Q: A lone glutamine stands among mostly nonpolar side chains at this site on the target, an AhpD family alkylhydroperoxidase from Actinomycetes.

The target is: MATDHAHAGFDVPAGSDPLGRPVDGSLLGKFIGAAFDGCTSCQDAHLTILVQDAPTTARLVELACVGVQQAMGGLPANLTDLASSDPSSREFRLLVAAGLHEGNDVMWARCAEMAPVERRAAANTAADLLVGLMS

The starting binder, a nanobody, is: QLQLVESGGGLVQAGGSMRLSCAASGFSPNLVIGWHRQAPGKQRELVAKILRRGTVADDSVKGRFTISRDNTKNTVYLQMNSLKVEDTAVYYCAAINLWLSDENAYWGQGTQVTVSS

Here is the predicted structure of the unmutated complex.
Amino acid sequence: MATDHAHAGFDVPAGSDPLGRPVDGSLLGKFIGAAFDGCTSCQDAHLTILVQDAPTTARLVELACVGVQQAMGGLPANLTDLASSDPSSREFRLLVAAGLHEGNDVMWARCAEMAPVERRAAANTAADLLVGLMS
Amino acid sequence: QLQLVESGGGLVQAGGSMRLSCAASGFSPNLVIGWHRQAPGKQRELVAKILRRGTVADDSVKGRFTISRDNTKNTVYLQMNSLKVEDTAVYYCAAINLWLSDENAYWGQGTQVTVSS
């Protein structure tokens, strides 16, 4: 259990939205840090803000994919298979499939079209993948 | 400042074994640690890398070399078995942020491995 809710936070690399919308890297670092520490209250607090911020959510999906690719030597097919019974959320797989098959700008646009509840599902999957790689 | 110190290199007969160590001043969870090697007249090449739960190894060393880490000692190991003369090289430890490319890597000073026939 985390005491006094201090988390390491991660210093994430600056990302670029294809349309130039701002990305909140500090929020991403804090969210990933809370997820890594298993602090569900801090994770939920950051997530509530994050899901209203489509470009920042899209960046989180990118960070998860980059992390998987770096750590595993490639992106497993189950993370893009929309028919899969994989535990990853369908919303996450839709975004990754868009990025891989249609282009990165399409992935960011689709993330912006999602409802906050859909972005929440994608963000939770991204965090779970990153925590799994780093734990 | 992150510091990497390699050890364990030296001279070994073909068919022999050797273990390289890379001790770090600290490992954050998002650091990928790896070994690269550079043979005389060749470009530096990836040998193997490890994050906490994932490993990637070059095809030329699969089955002979194993990378592992000891989180209590902040140390990554390269166990090299069935060594060949072609494995002769300077071996470098590298640390790379999970989200960055090799051009942002931190490098150790290197340790010479010489495999004699």

How do they meet?

A: Numbering each chain sequentially, that glutamine is target Gln70, which hydrogen-bonds to binder Lys49 and the backbone of binder Leu100. Every complex here is modelled, and every outcome is predicted from those models rather than measured. Each design mutates the best binder so far, called the reference.

Q: Take p.Arg53Tyr with p.Ala57Tyr in CDR2. Arg53 touches target Ser135, while Ala57 has no lasting contact. Should this design bind worse than the start?

A: No, it is predicted to bind better, and becomes the reference. Tyr53 rests on target Gly132, their backbones hydrogen-bonded, while Tyr57 finds no steady partner. Contacts shift elsewhere too, and neither mutation can take sole credit.

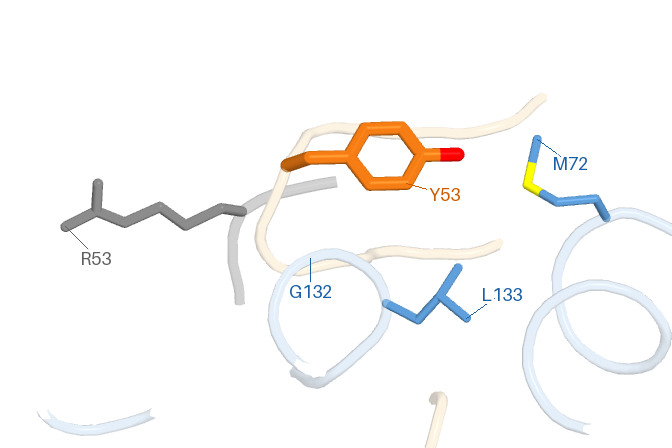
Here is p.Arg53Tyr near target Gly132, with the old side chain gray, the new orange and target residues blue. In every panel, a dashed line is a polar contact in that particular model; only those that persist from model to model count as bonds in the text.

Q: Binder Val32 grazes target Leu133 and Ser135; binder Arg52 contacts target Phe36, Val131, Gly132 and Met134. Would p.Val32Ala with p.Arg52Leu outcompete the reference?

A: No, it is predicted to lose badly. No reliable pose emerges, and the two effects cannot be separated.

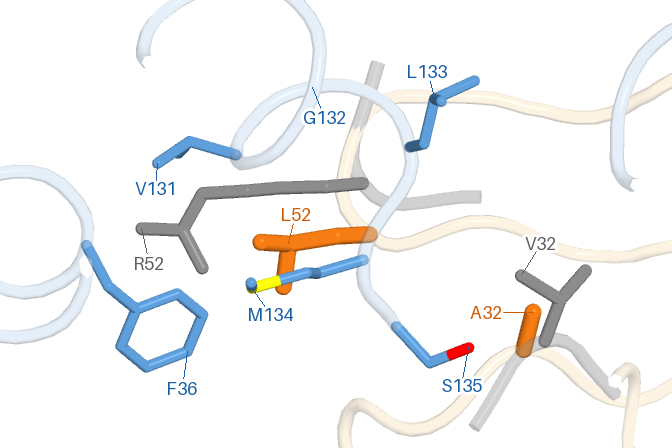
Both p.Val32Ala and p.Arg52Leu are overlaid near target Phe36 and Leu133.

Q: How would you characterise p.Val32Tyr alone, at that light CDR1 contact?

A: Very unfavourable: predicted binding suffers greatly. The model cannot place this design with confidence; perhaps the ring lacks room.

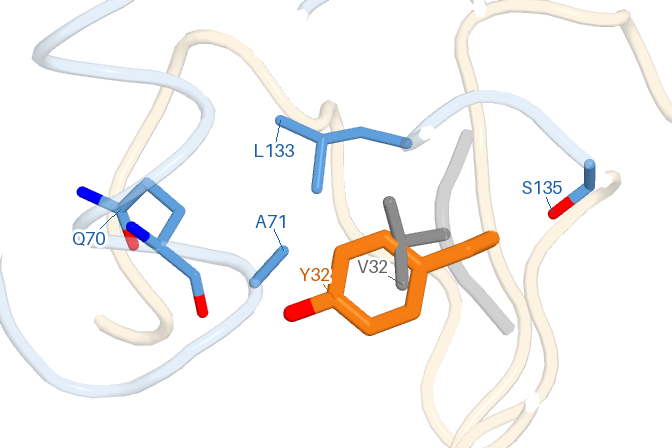
This overlay shows p.Val32Tyr near target Gln70 and Leu133.

Q: Is p.Arg52Tyr a gain or a loss? The arginine lies against target Phe36 and hydrogen-bonds to its backbone.

A: A large predicted loss, with no dependable pose. A rigid ring may fit poorly where arginine can bend.

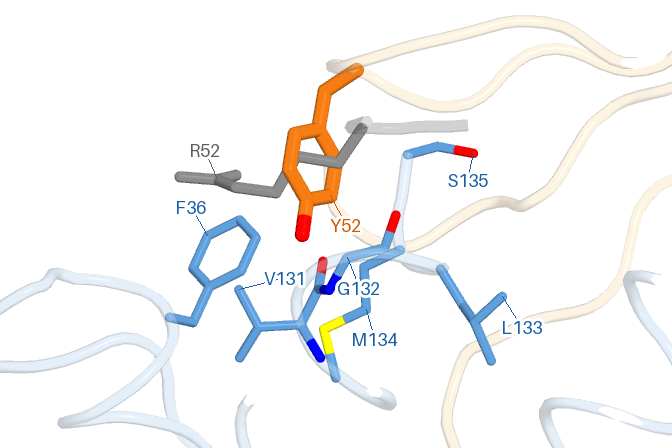
This overlay shows p.Arg52Tyr near target Phe36 and Val131.

Q: Binder Asn30 in CDR1 touches target Phe10. Does p.Asn30Thr raise, lower or preserve binding?

A: It raises predicted binding greatly and joins the reference. Thr30 meets the same ring, perhaps better suited by its methyl group. Binder Trp99 also regains a contact with target Val66, though some other contacts lapse.

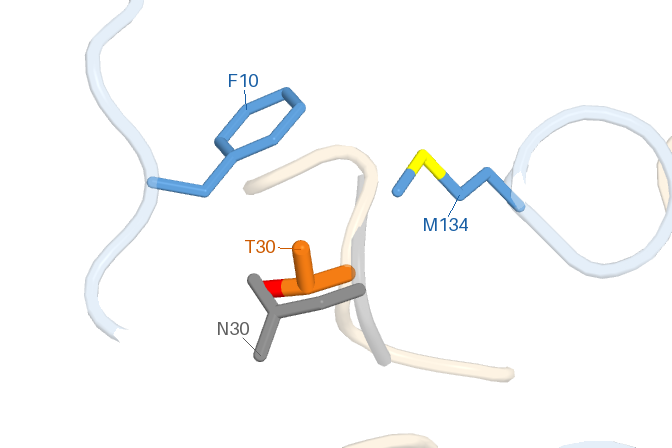
Target Phe10 and Met134 appear beside p.Asn30Thr.

Q: Binder Tyr53 rests on target Gly132. Is the effect of p.Tyr53Lys on affinity positive, negative or null?

A: Negative, by prediction. Lysine keeps the packing and backbone bond, but binder Arg52 loses its own backbone bond to Gly132, so the cost may be indirect.

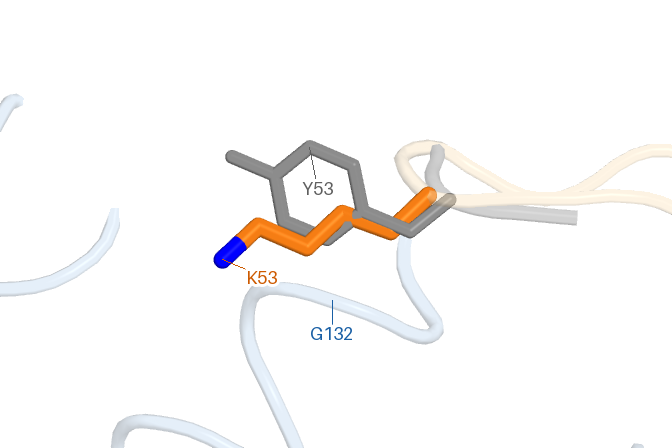
Target Gly132 appears beside p.Tyr53Lys.

Q: Binder Trp99 in CDR3 nestles among target Val12, Pro13, Ile32, Leu63, Val66 and Leu130, hydrogen-bonding to the Leu63 backbone. Should p.Trp99Phe bind worse?

A: Yes, far worse in the prediction. Phenylalanine retains only Pro13 and Leu130. It probably underfills this hydrophobic pocket, and it lacks the indole NH that donates the hydrogen bond.

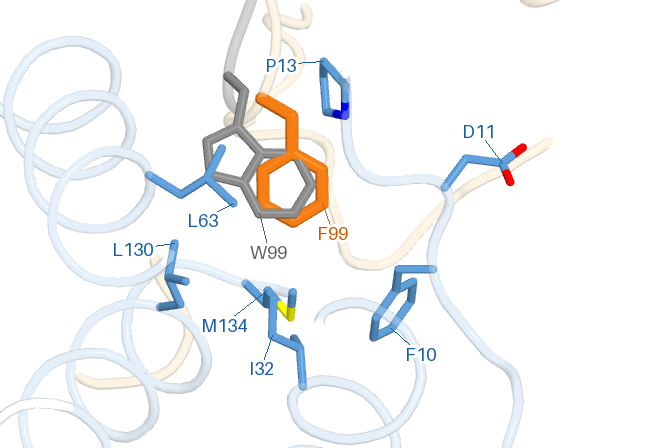
Here p.Trp99Phe sits among target Pro13, Leu63 and Leu130.

Q: Would p.Tyr53Lys with p.Trp99Phe, altering the partners of both target Gly132 and that pocket, outcompete the reference?

A: No, it is predicted to lose, though less heavily than p.Trp99Phe alone. Lys53 holds Gly132, and Phe99 here also reaches target Val12 and Leu63, which may soften the loss. The indole's hydrogen bond is still missing.

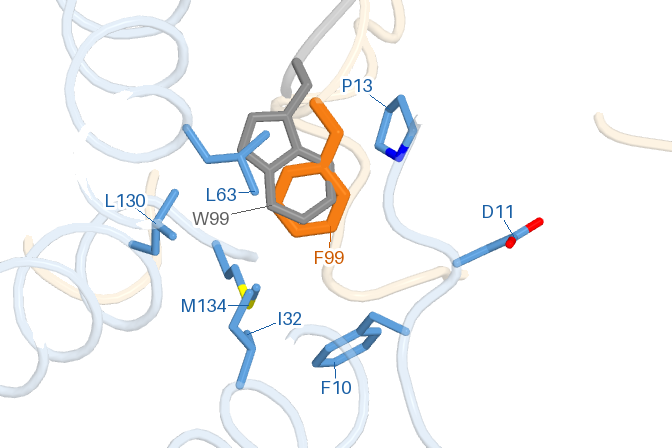
This design's p.Trp99Phe appears with target Pro13 and Leu63.

Q: How would you characterise p.Tyr53Ser with p.Trp99Met, at those same contacts?

A: Strongly unfavourable for predicted binding. Ser53 adds a hydrogen bond to target Gly132, but Met99 touches only target Leu63, and binder Leu100 loses its bond to target Gln70. A poorly filled pocket is a plausible cause, although neither mutation is isolated.

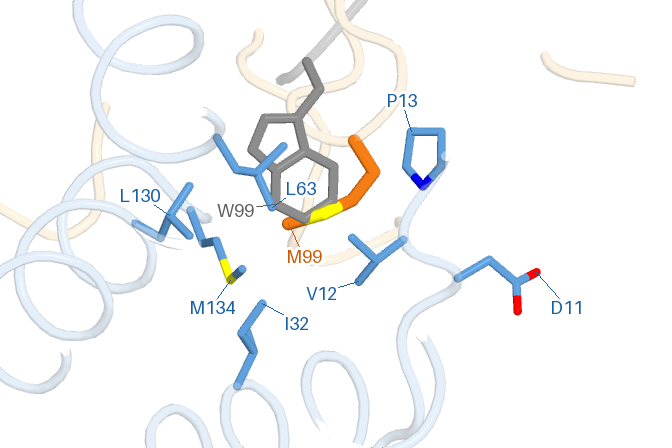
Here p.Trp99Met sits among target Ile32, Leu63 and Leu130.

Q: Binder Arg52 now lies against target Phe36, Val131 and Gly132, with backbone bonds to Gly132 and Met134. Is p.Arg52Gly a gain or a loss?

A: A predicted loss. Glycine only skims target Leu133, Met134 and Ser135. Removing the side chain sacrifices packing and may loosen the backbone.

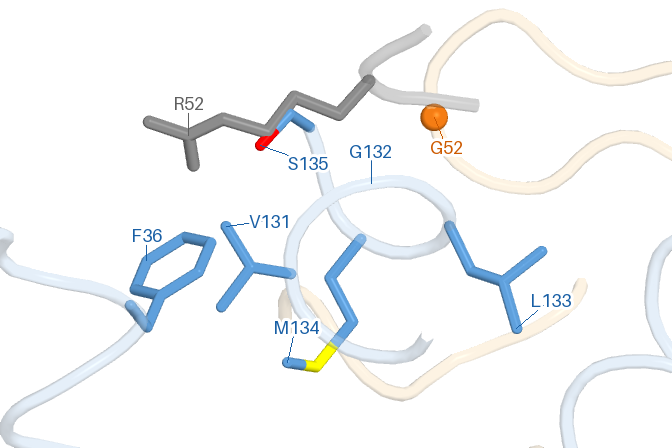
Target Phe36 and Met134 appear beside p.Arg52Gly.

Q: Does p.Tyr53Asn, replacing the ring on target Gly132, raise, lower or preserve binding?

A: It preserves predicted binding, and the reference stays. Asparagine keeps both the packing and the backbone bond, suggesting that the ring is dispensable.

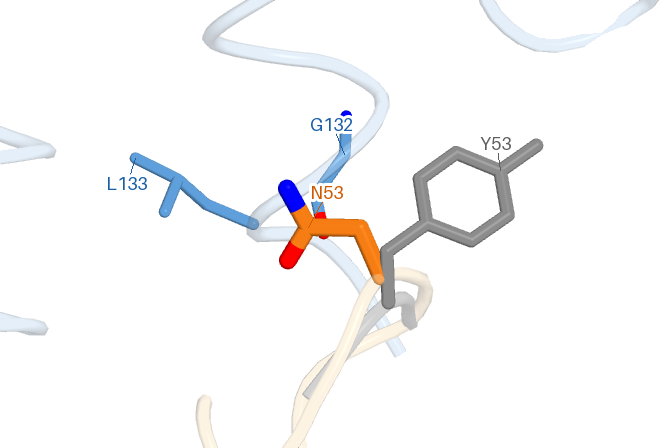
Target Gly132 and Leu133 appear beside p.Tyr53Asn.

Q: Binder Leu51 in CDR2 sits against target Ala71 and Leu133. Is the effect of p.Leu51Pro on affinity positive, negative or null?

A: Strongly negative, as computed. Proline keeps Ala71 but loses Leu133, and its constrained backbone may distort the loop.

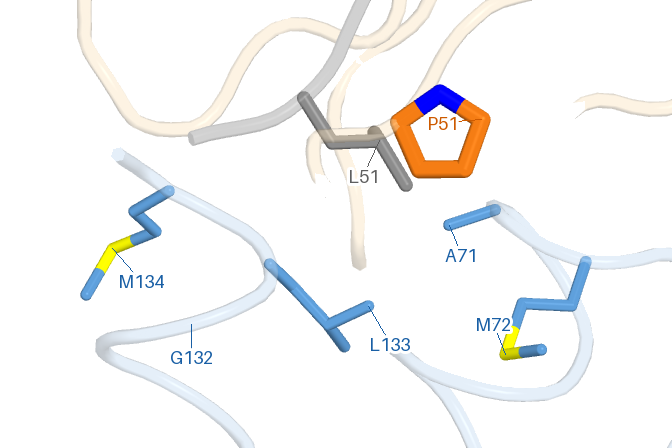
Here is p.Leu51Pro with target Ala71 and Leu133.

Q: Binder Gly54 in CDR2 has no steady partner. Should p.Gly54Asn bind worse than the reference?

A: No, it is predicted to bind better and is carried forward. Asn54 reaches target Ala71, binder Val56 meets target Met72 and Gly73, and binder Lys49 bonds to target Gln70 again. These gains seemingly outweigh losses that include CDR1 contacts with target Ser135.

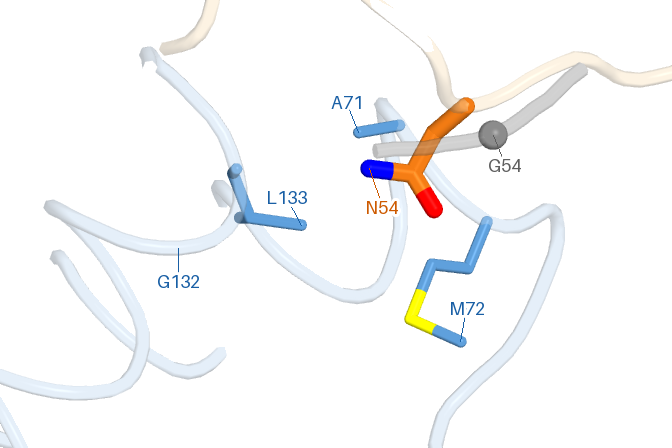
This overlay shows p.Gly54Asn near target Ala71 and Met72.

Q: Binder Thr55 just brushes target Ala71. Would p.Thr55Ile outcompete the reference?

A: Plausibly not; they are predicted to be evenly matched, so threonine stays. Isoleucine makes equally little contact, probably leaving its hydrophobic surface unused.

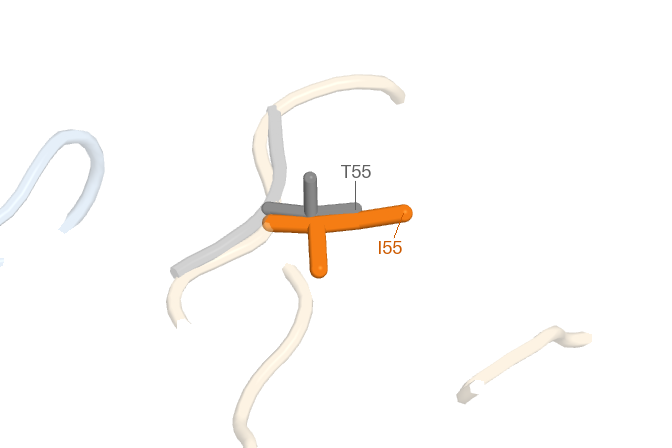
Here is p.Thr55Ile, with no target residue near enough to draw.

Q: In this reference, binder Tyr53 only grazes target Ser135. How would you characterise p.Tyr53Lys now?

A: Neutral: predicted binding is about the same, and tyrosine stays. Lysine also just grazes Ser135. Its earlier cost may vanish because this position no longer engages target Gly132.

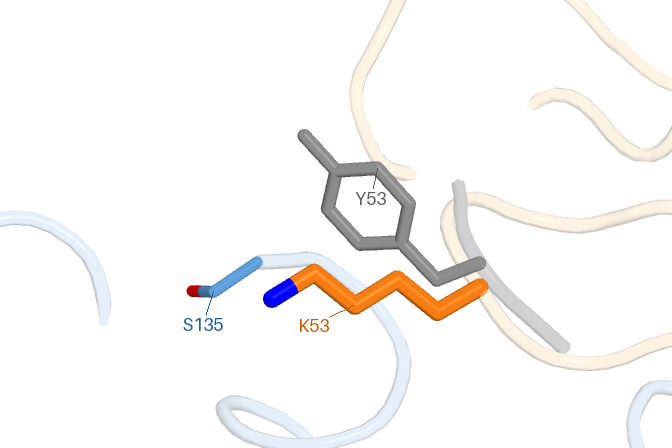
Target Ser135 appears beside p.Tyr53Lys.

Q: Binder Pro29 lies against target Phe10, Phe36 and Met134, while binder Ile96 skims target Gln70. Is p.Pro29Leu with p.Ile96Leu a gain or a loss?

A: A large predicted loss, without a trustworthy pose. Proline's compact fit against the aromatic rings may matter, but either mutation could be responsible.

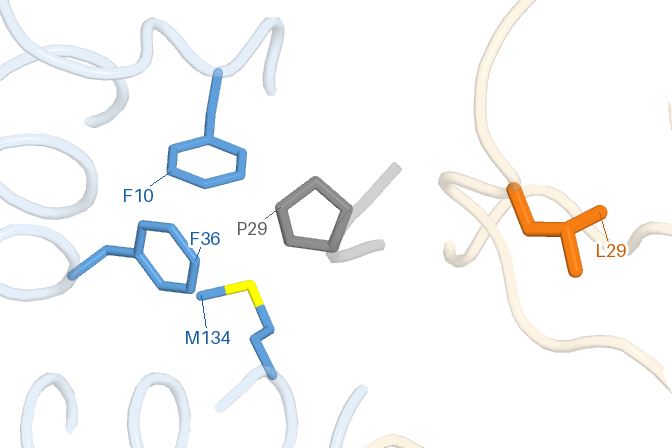
This overlay shows p.Pro29Leu near target Phe10, Phe36 and Met134.

Q: Binder Val32 now lightly touches target Gln70. Does p.Val32Ile raise, lower or preserve binding?

A: It preserves predicted binding, so valine stays. Isoleucine settles against Gln70 while binder Leu98 loses that contact, possibly an even trade.

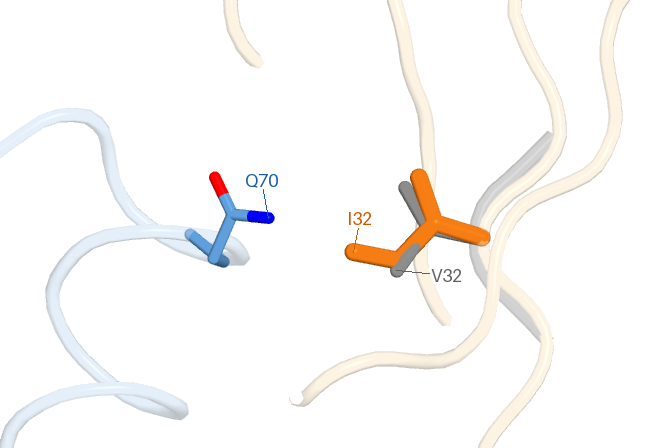
Target Gln70 appears beside p.Val32Ile.

Q: Binder Leu51 still contacts target Ala71 and Leu133. Is the effect of p.Leu51Lys on affinity positive, negative or null?

A: Strongly negative in the prediction. There is no reliable pose to inspect, but burying a charge against nonpolar residues is probably costly.

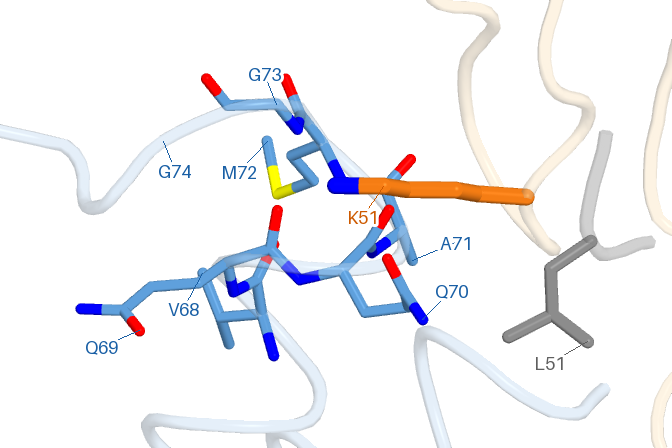
This overlay shows p.Leu51Lys near target Ala71 and Met72.

Q: Which design ranks highest overall?

A: The one carrying p.Asn30Thr, p.Arg53Tyr, p.Gly54Asn and p.Ala57Tyr. It has a confidently modelled interface and is predicted to bind far better than the start.

Its sequence is: QLQLVESGGGLVQAGGSMRLSCAASGFSPTLVIGWHRQAPGKQRELVAKILRYNTVYDDSVKGRFTISRDNTKNTVYLQMNSLKVEDTAVYYCAAINLWLSDENAYWGQGTQVTVSS

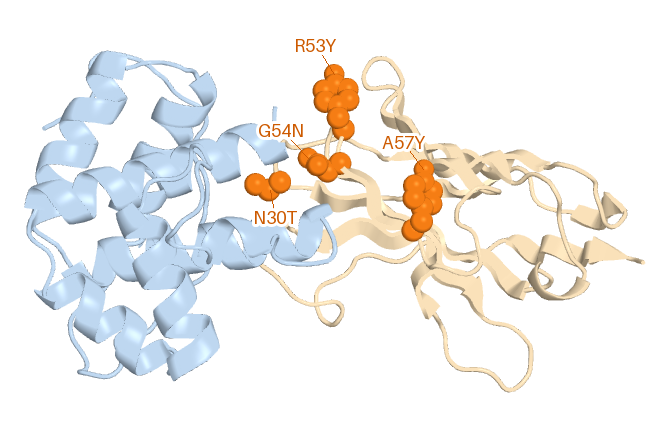
The whole complex shows the target pale blue, the binder pale orange and the changed side chains as orange spheres.

Q: What does this target want from a binder?

A: The predictions favor well-fitted nonpolar packing: binder Trp99 filling the pocket around target Leu63 and bonding to its backbone, Leu51 against target Ala71 and Leu133, and Thr30 on target Phe10, probably helped by Pro29. In CDR2 they favor Arg52 near the end of the target chain and Asn54 beside target Ala71. Binder Lys49 and the Leu100 backbone supply hydrogen bonds to target Gln70.

Binder position 53 tolerates some polar replacements, depending on context, and positions 32 and 55 accept isoleucine. The predictions argue against shrinking Trp99, proline or lysine at 51, tyrosine or glycine at 52, and a bulky tyrosine at 32.